# A helical minibinder for biotin carboxyl carrier protein

The target was a bacterial biotin carboxyl carrier protein, the part of acetyl-CoA carboxylase that ferries biotin between active sites.

Target sequence: MALHTHPSDGTVATPSAAALAGGLGPQRSSSGLSVDSNPVPTPATGSIAPSPVANAAKDDAHVVRSPFVGTFYRSPSPSDPPFVEVGQRVSRGQTLCIVEAMKLMNEIEAEVEGIVLEIVAENSKPVQYGEALFRIARGS

The site combined a hydrophobic patch, formed by target residues Pro67, Phe68, Val69, Met102, Leu104 and Tyr129, with charged neighbors such as Lys103 and Glu111. A three-helix binder of 67 residues lay against it.

Starting binder: SFARRRRKRKMKRFEKYFREDPKLYEGMLRRFEERGLDDNPGATDEDYTRFFDESERIFEAWARRRQ

The predicted pose of the binder on its target:
Amino acid sequence: MALHTHPSDGTVATPSAAALAGGLGPQRSSSGLSVDSNPVPTPATGSIAPSPVANAAKDDAHVVRSPFVGTFYRSPSPSDPPFVEVGQRVSRGQTLCIVEAMKLMNEIEAEVEGIVLEIVAENSKPVQYGEALFRIARGS
Amino acid sequence: SFARRRRKRKMKRFEKYFREDPKLYEGMLRRFEERGLDDNPGATDEDYTRFFDESERIFEAWARRRQ
Repeated sequence: MALHTHPSDGTVATPSAAALAGGLGPQRSSSGLSVDSNPVPTPATGSIAPSPVANAAKDDAHVVRSPFVGTFYRSPSPSDPPFVEVGQRVSRGQTLCIVEAMKLMNEIEAEVEGIVLEIVAENSKPVQYGEALFRIARGS
Repeated sequence: SFARRRRKRKMKRFEKYFREDPKLYEGMLRRFEERGLDDNPGATDEDYTRFFDESERIFEAWARRRQ
């Protein structure tokens, strides 16, 4: 039983195969609309999230960088779930990961509010000072 | 546990100094290694605490000179 999809006899017996104009999810706004008519088609495959404009995310993306040389961990222990996942909304001050340095498990907090676009660092691997750990789309 | 938590809080405050001048981090790391704190089975929590307190004084003096 598919609870979140109605057997959509709903509004209309639309032959739906045709015209895709409106009414359904993604609008590819490619037909003479009033959008910013930038026909730059770059469906980046790197992001798993729905395919919003990757360029817009890049313009607003905030890169979280390691403040230390150390070891990157996505969770407080191997048996715990990760602090954050790709696609998750985070608040300023929210713990994103741990970088172990100088015998301390240093919690790294988000500096901005937004959506996690990418987790660049690999769990349990060394990271250098200034190495990118996360990309976050601001303002969402 | 108190001492380690306090050192973590200091390390968090140090992050902004390191962003302003990465040589501060490089200096702290060099001192940490010179004292053998990264590989010293005899080091105690007090040894680490003193190291962090010293580093705090160094960074705060640095910040005062810039302001």

All structures and mutational effects here were computed, not measured. Every mutation was in the binder, and each variant was compared with the parent sequence, the best design up to that point.

## Tyr25→His/Phe32→Ile/Phe51→Trp/Phe52→Arg

These mutations replaced four aromatics facing the target's Met102. Tyr25 also met target Phe68, Val69 and Tyr129 and hydrogen-bonded to the Val69 backbone, while Phe52 reached target Leu104.

The variant was a far poorer predicted binder, with no reliable placement on the target. Disrupted hydrophobic packing was a plausible cause, though no single mutation could be blamed.

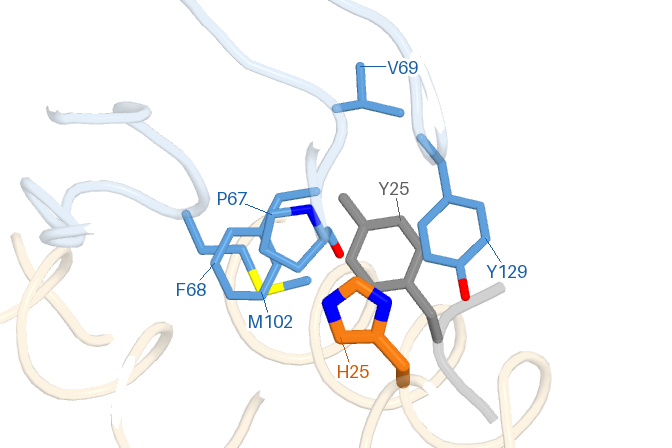
Tyr25→His overlaid on the parent's pose near target Phe68, Val69, Met102 and Tyr129, with the old side chain gray, the new one orange and target residues blue. Only one of the repeated predictions is pictured each time, with dashes for its possible hydrogen bonds; some don't hold up in repeat predictions, and the text doesn't count them.

## Lys12→Arg

Lys12, in the first helix, hydrogen-bonded to the backbone of target Glu107.

The modelled interaction stayed about the same, and the parent was retained. Arginine only grazed Glu107, suggesting that the hydrogen bond mattered little.

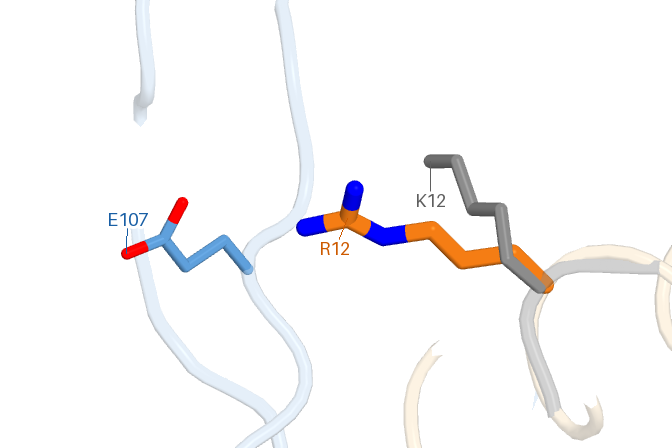
Lys12→Arg near target Glu107, with the parent overlaid on the variant's pose.

## Phe52→Ser

From the third helix, Phe52 rested against the target's Met102 and Leu104.

Serine was predicted to destabilize the complex severely, and no dependable pose emerged. A small polar group probably could not replace the ring, either against the target or between the binder's helices.

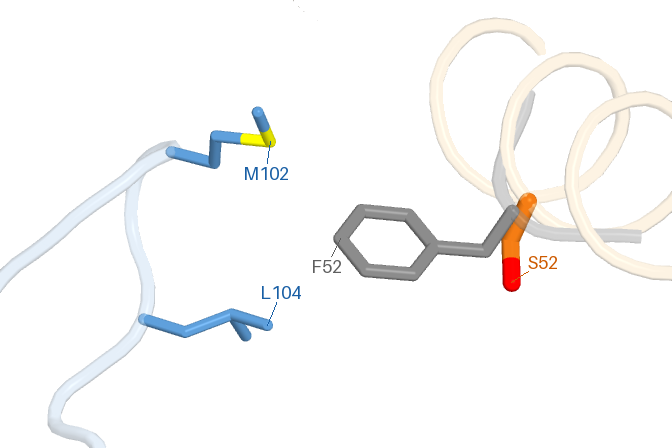
Phe52→Ser overlaid on the parent's pose beside target Met102 and Leu104.

## Lys8→Leu

Lys8, in the first helix, lay against target Leu104.

Leucine was expected to hurt badly, leaving the binding arrangement uncertain. Although two leucines might seem natural partners, lysine may have suited this spot by combining a long nonpolar stem with a water-friendly tip.

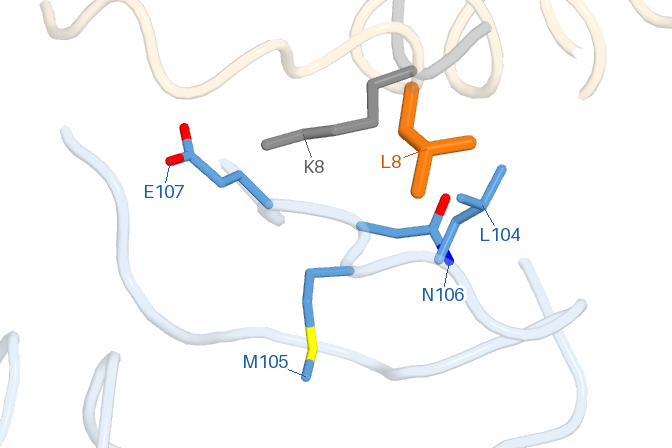
Lys8→Leu beside target Leu104, Met105, Asn106 and Glu107.

## Phe51→His

Phe51, in the third helix, only brushed the target's Met102.

The modelled interaction became much weaker, with no trustworthy pose. So marginal a contact could hardly explain that. Perhaps Phe51 supported the binder's own core, where a polar ring would fit poorly.

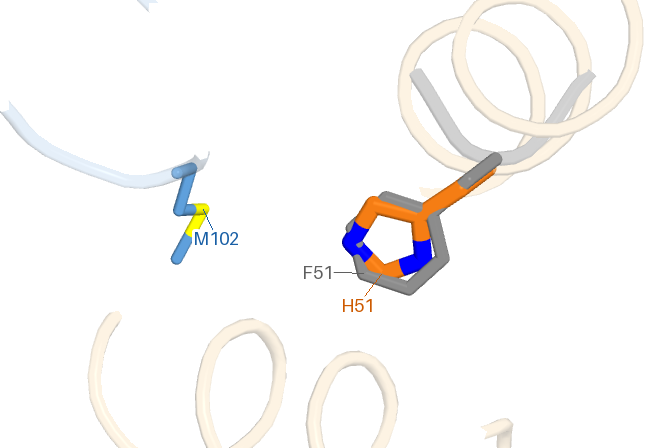
Phe51→His overlaid on the parent's pose near target Met102.

## Arg19→Asp

Arg19, in the first helix, formed a salt bridge with target Glu111.

This charge reversal gave a far poorer predicted binder that could not be placed reliably. Aspartate probably both removed an attraction and introduced repulsion from the target's carboxylate.

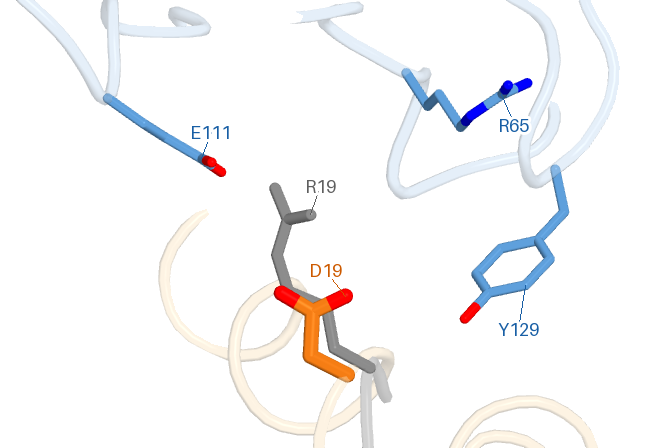
Arg19→Asp overlaid on the parent's pose near target Arg65, Glu111 and Tyr129.

## Glu15→Ala

Glu15, also in the first helix, sat against the target's Pro67 and Phe68.

Alanine was predicted to stabilize the complex, and the variant became the parent sequence. Ala15 kept only the Phe68 contact, while the binder's Lys12 gained a salt bridge to target Glu109. Removing a charge from a hydrophobic surface likely helped, as may alanine's preference for helices.

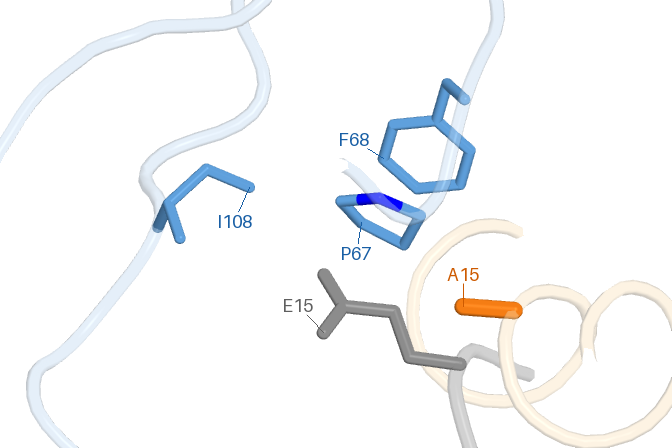
Glu15→Ala beside target Pro67, Phe68 and Ile108.

## Tyr25→Met

In this parent, Tyr25 of the second helix contacted target Phe68, Val69 and Met102 and hydrogen-bonded to the Val69 backbone.

The modelled interaction got stronger, so methionine was carried forward alongside Ala15. It kept all three packing partners without the hydrogen bond, although the binder's Phe52 lost touch with Met102. A flexible, unbranched chain may have followed this surface better than a rigid ring.

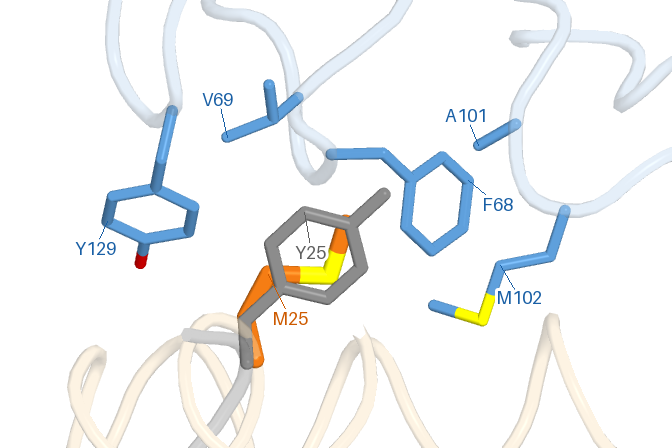
Tyr25→Met among target Phe68, Val69, Ala101, Met102 and Tyr129.

## Met11→Phe

Met11 reached from the first helix to the target's Phe68 and Met102.

Phenylalanine was expected to hurt greatly. It added contacts with target Ala101, Leu104 and Asn106, and the binder's Lys8 gained a hydrogen bond to the target's Met105 backbone. However, the Lys12 salt bridge disappeared, as did a hydrogen bond from the binder's Phe18 backbone to target Tyr129. The bulky ring may have shifted the helix, so that extra local contact came at a cost elsewhere.

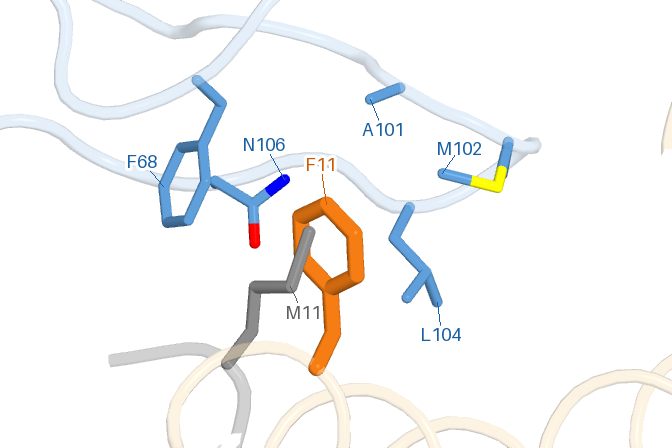
Met11→Phe among target Phe68, Ala101, Met102, Leu104 and Asn106.

## Lys12→Arg, with Ala15 and Met25

By now, Lys12 was paired with target Glu109 in a salt bridge.

Predicted binding was essentially unchanged, and lysine stayed. Arg12 found no lasting partner, while the binder's Lys8 hydrogen-bonded to the target's Met105 backbone. Either that compensated, or the salt bridge contributed little.

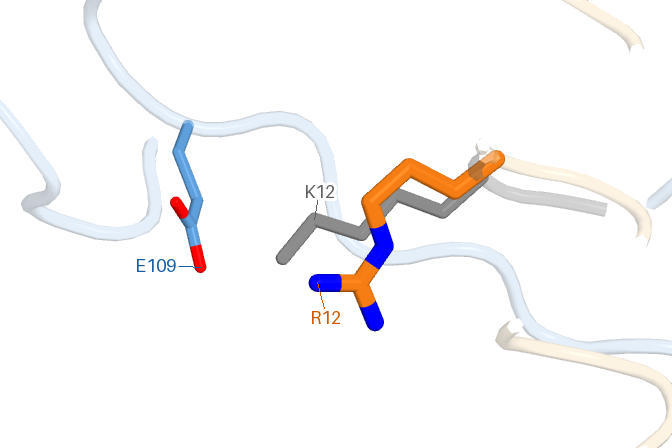
Lys12→Arg near target Glu109.

## Lys8→Leu/Lys12→Leu/Met28→Gln/Leu37→Val

Here Lys8 skimmed target Leu104 and Met105, Lys12 paired with Glu109, Met28 leaned on Met102, and Leu37, in a loop, grazed Lys103.

Together the mutations were predicted to destabilize the complex sharply, leaving no credible pose. Lys8→Leu had already hurt predicted binding alone and might have been enough, so the others could not be judged individually.

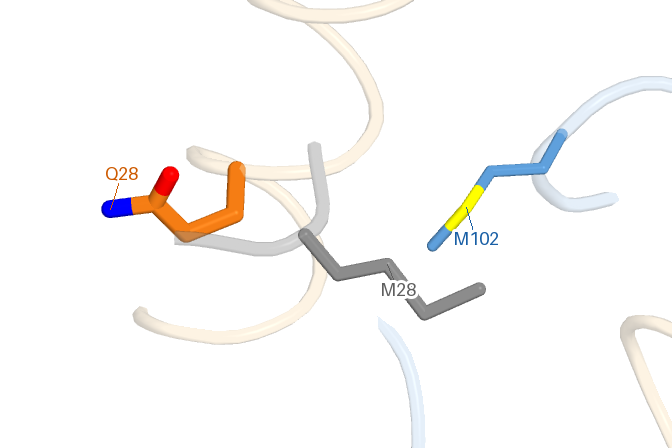
Met28→Gln overlaid on the parent's pose beside target Met102.

## Arg4→Ile/Ala15→Met/Met25→Tyr/Asp38→Ala

Arg4 lightly touched target Leu104, Ala15 met Phe68, and Met25 covered Phe68, Val69 and Met102. The backbone of Asp38, in a loop, hydrogen-bonded to target Lys103.

The result was a poorer predicted binder. Ile4 remained peripheral, Met15 added Pro67, and Tyr25 regained its hydrogen bond but exchanged Met102 for Tyr129. The binder's Met11 picked up Leu104, while Ala38 and Phe32 both lost Lys103. A looser hold on the target's Met102–Lys103 loop may have been responsible.

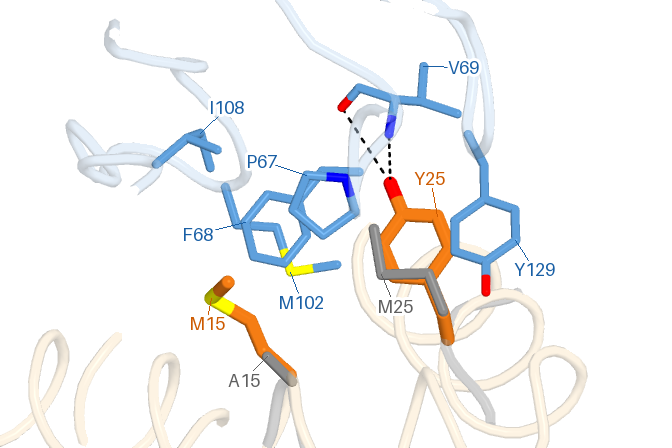
Met25→Tyr and Ala15→Met near target Pro67, Phe68, Val69, Met102 and Tyr129, with the parent overlaid on the variant's pose.

## Met25→Leu

Met25 spanned the target's Phe68, Val69 and Met102.

With leucine, the modelled interaction got far weaker. Leu25 reached only Val69. The binder's Phe18 lost Phe68 and its hydrogen bond to Tyr129, and the Lys12 salt bridge broke, despite new contacts from Arg19 to Tyr129 and Phe52 to Met102. Hydrophobicity alone seemed insufficient: branched leucine probably lacked the reach of methionine or tyrosine.

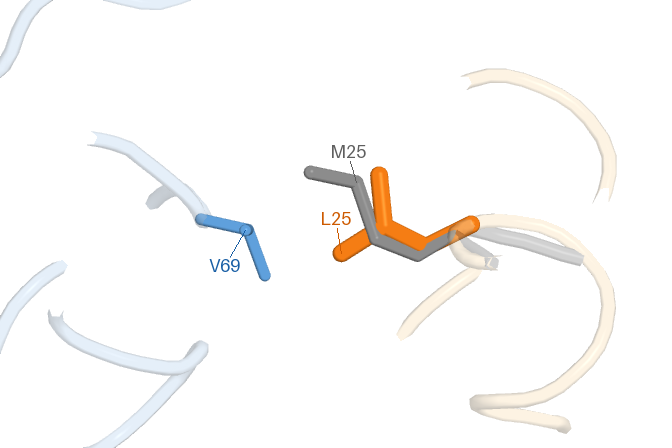
Met25→Leu beside target Val69, with the parent overlaid on the variant's pose.

## Ala15→Met/Met25→Tyr/Leu29→His/Thr49→Asp

Ala15 and Met25 shared target Phe68, Met25 and Leu29 both met Val69 and Met102, and Thr49 had no regular target partner.

This combination was expected to hurt. Met15 added Pro67 and Ile108, Tyr25 again traded Met102 for Tyr129 and recovered its hydrogen bond, His29 lost Val69, and Asp49 stayed clear. The binder's Met11 gained Leu104 and Arg19 re-formed its Glu111 salt bridge, but Phe32 lost Lys103. Both variants containing Met15 and Tyr25 had fallen short, casting suspicion on that pair without isolating either.

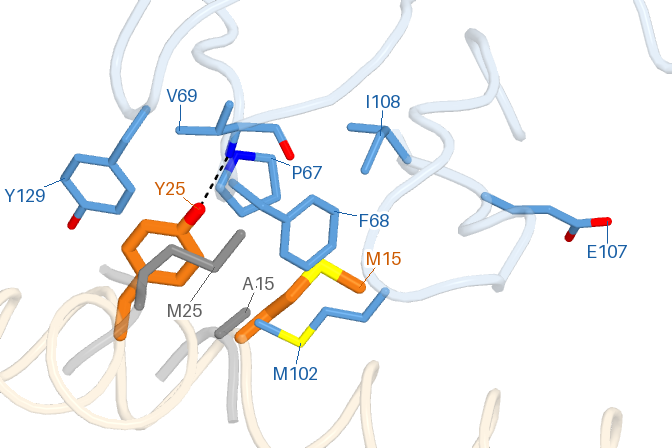
Met25→Tyr and Ala15→Met near target Pro67, Phe68, Val69, Met102, Ile108 and Tyr129.

## Glu26→Leu/Gly27→Asn/Arg35→Leu/Asp38→Ala

Glu26, Gly27 and Arg35, in the second helix, had no persistent target contacts. Asp38 hydrogen-bonded through its backbone to target Lys103.

The variant was a better predicted binder and became the parent sequence. Leu26 brushed target Val69, Asn27 and Leu35 remained out of contact, and Ala38 kept the backbone bond. These contacts explained little. Replacing a helical glycine might have steadied the binder, but the credit belonged to the set.

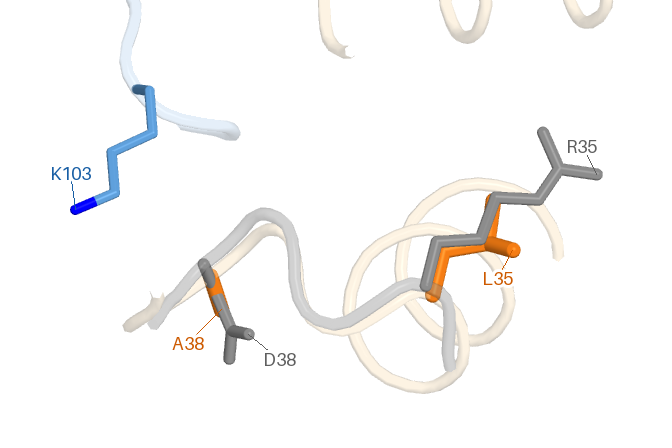
Asp38→Ala and Arg35→Leu near target Lys103.

## Phe32→Leu

Phe32, in the second helix, lay against both Met102 and Lys103 of the target.

Leucine was predicted to destabilize the complex strongly. It kept Met102 but lost Lys103, although the binder's Phe52 regained Met102. The broad aromatic face was probably needed to cover both residues.

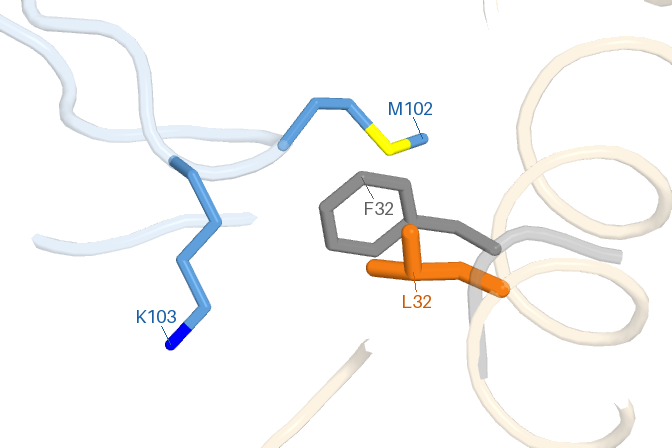
Phe32→Leu beside target Met102 and Lys103.

## The resulting design

The best design carried Glu15→Ala/Tyr25→Met/Glu26→Leu/Gly27→Asn/Arg35→Leu/Asp38→Ala. It was a far better predicted binder than the starting sequence, with a confidently modelled interface.

Final binder: SFARRRRKRKMKRFAKYFREDPKLMLNMLRRFEELGLADNPGATDEDYTRFFDESERIFEAWARRRQ

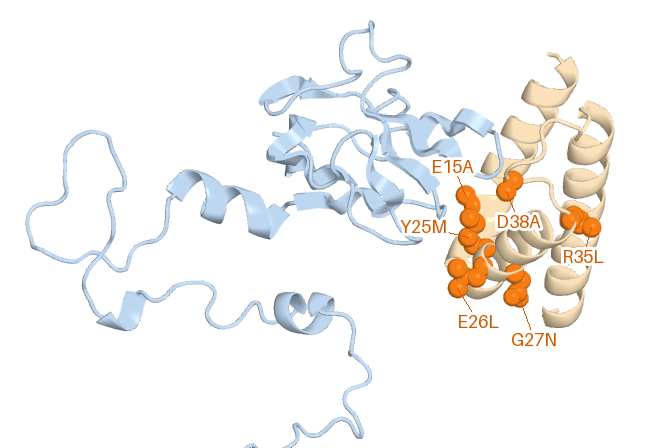
The whole final complex, with the target pale blue, the binder pale orange and side chains that differ from the start as orange spheres.

## What the predictions favored

The predictions favored well-fitted hydrophobic cover for the target's Phe68, Val69 and Met102, supplied by the binder's Met11, Phe18, Met25, Met28, Leu29 and Phe32. Flexible methionine was preferred at 11 and 25, small alanine at 15, and phenylalanine at 32, 51 and 52, with Phe52 resting on target Leu104.

Around that center, they favored Lys8 beside target Leu104 and Arg19 opposite target Glu111, while position 12 accepted lysine or arginine. Hydrogen bonds from the binder's backbone at 18 and 38 to target Tyr129 and Lys103 added support.

The changes to avoid were acidic residues at 15 or 19, a bulky ring at 11, leucine at 8, 25 or 32, and polar replacements at 51 or 52. Side chains that fitted the patch generally fared better in the predictions than those that simply touched more of it.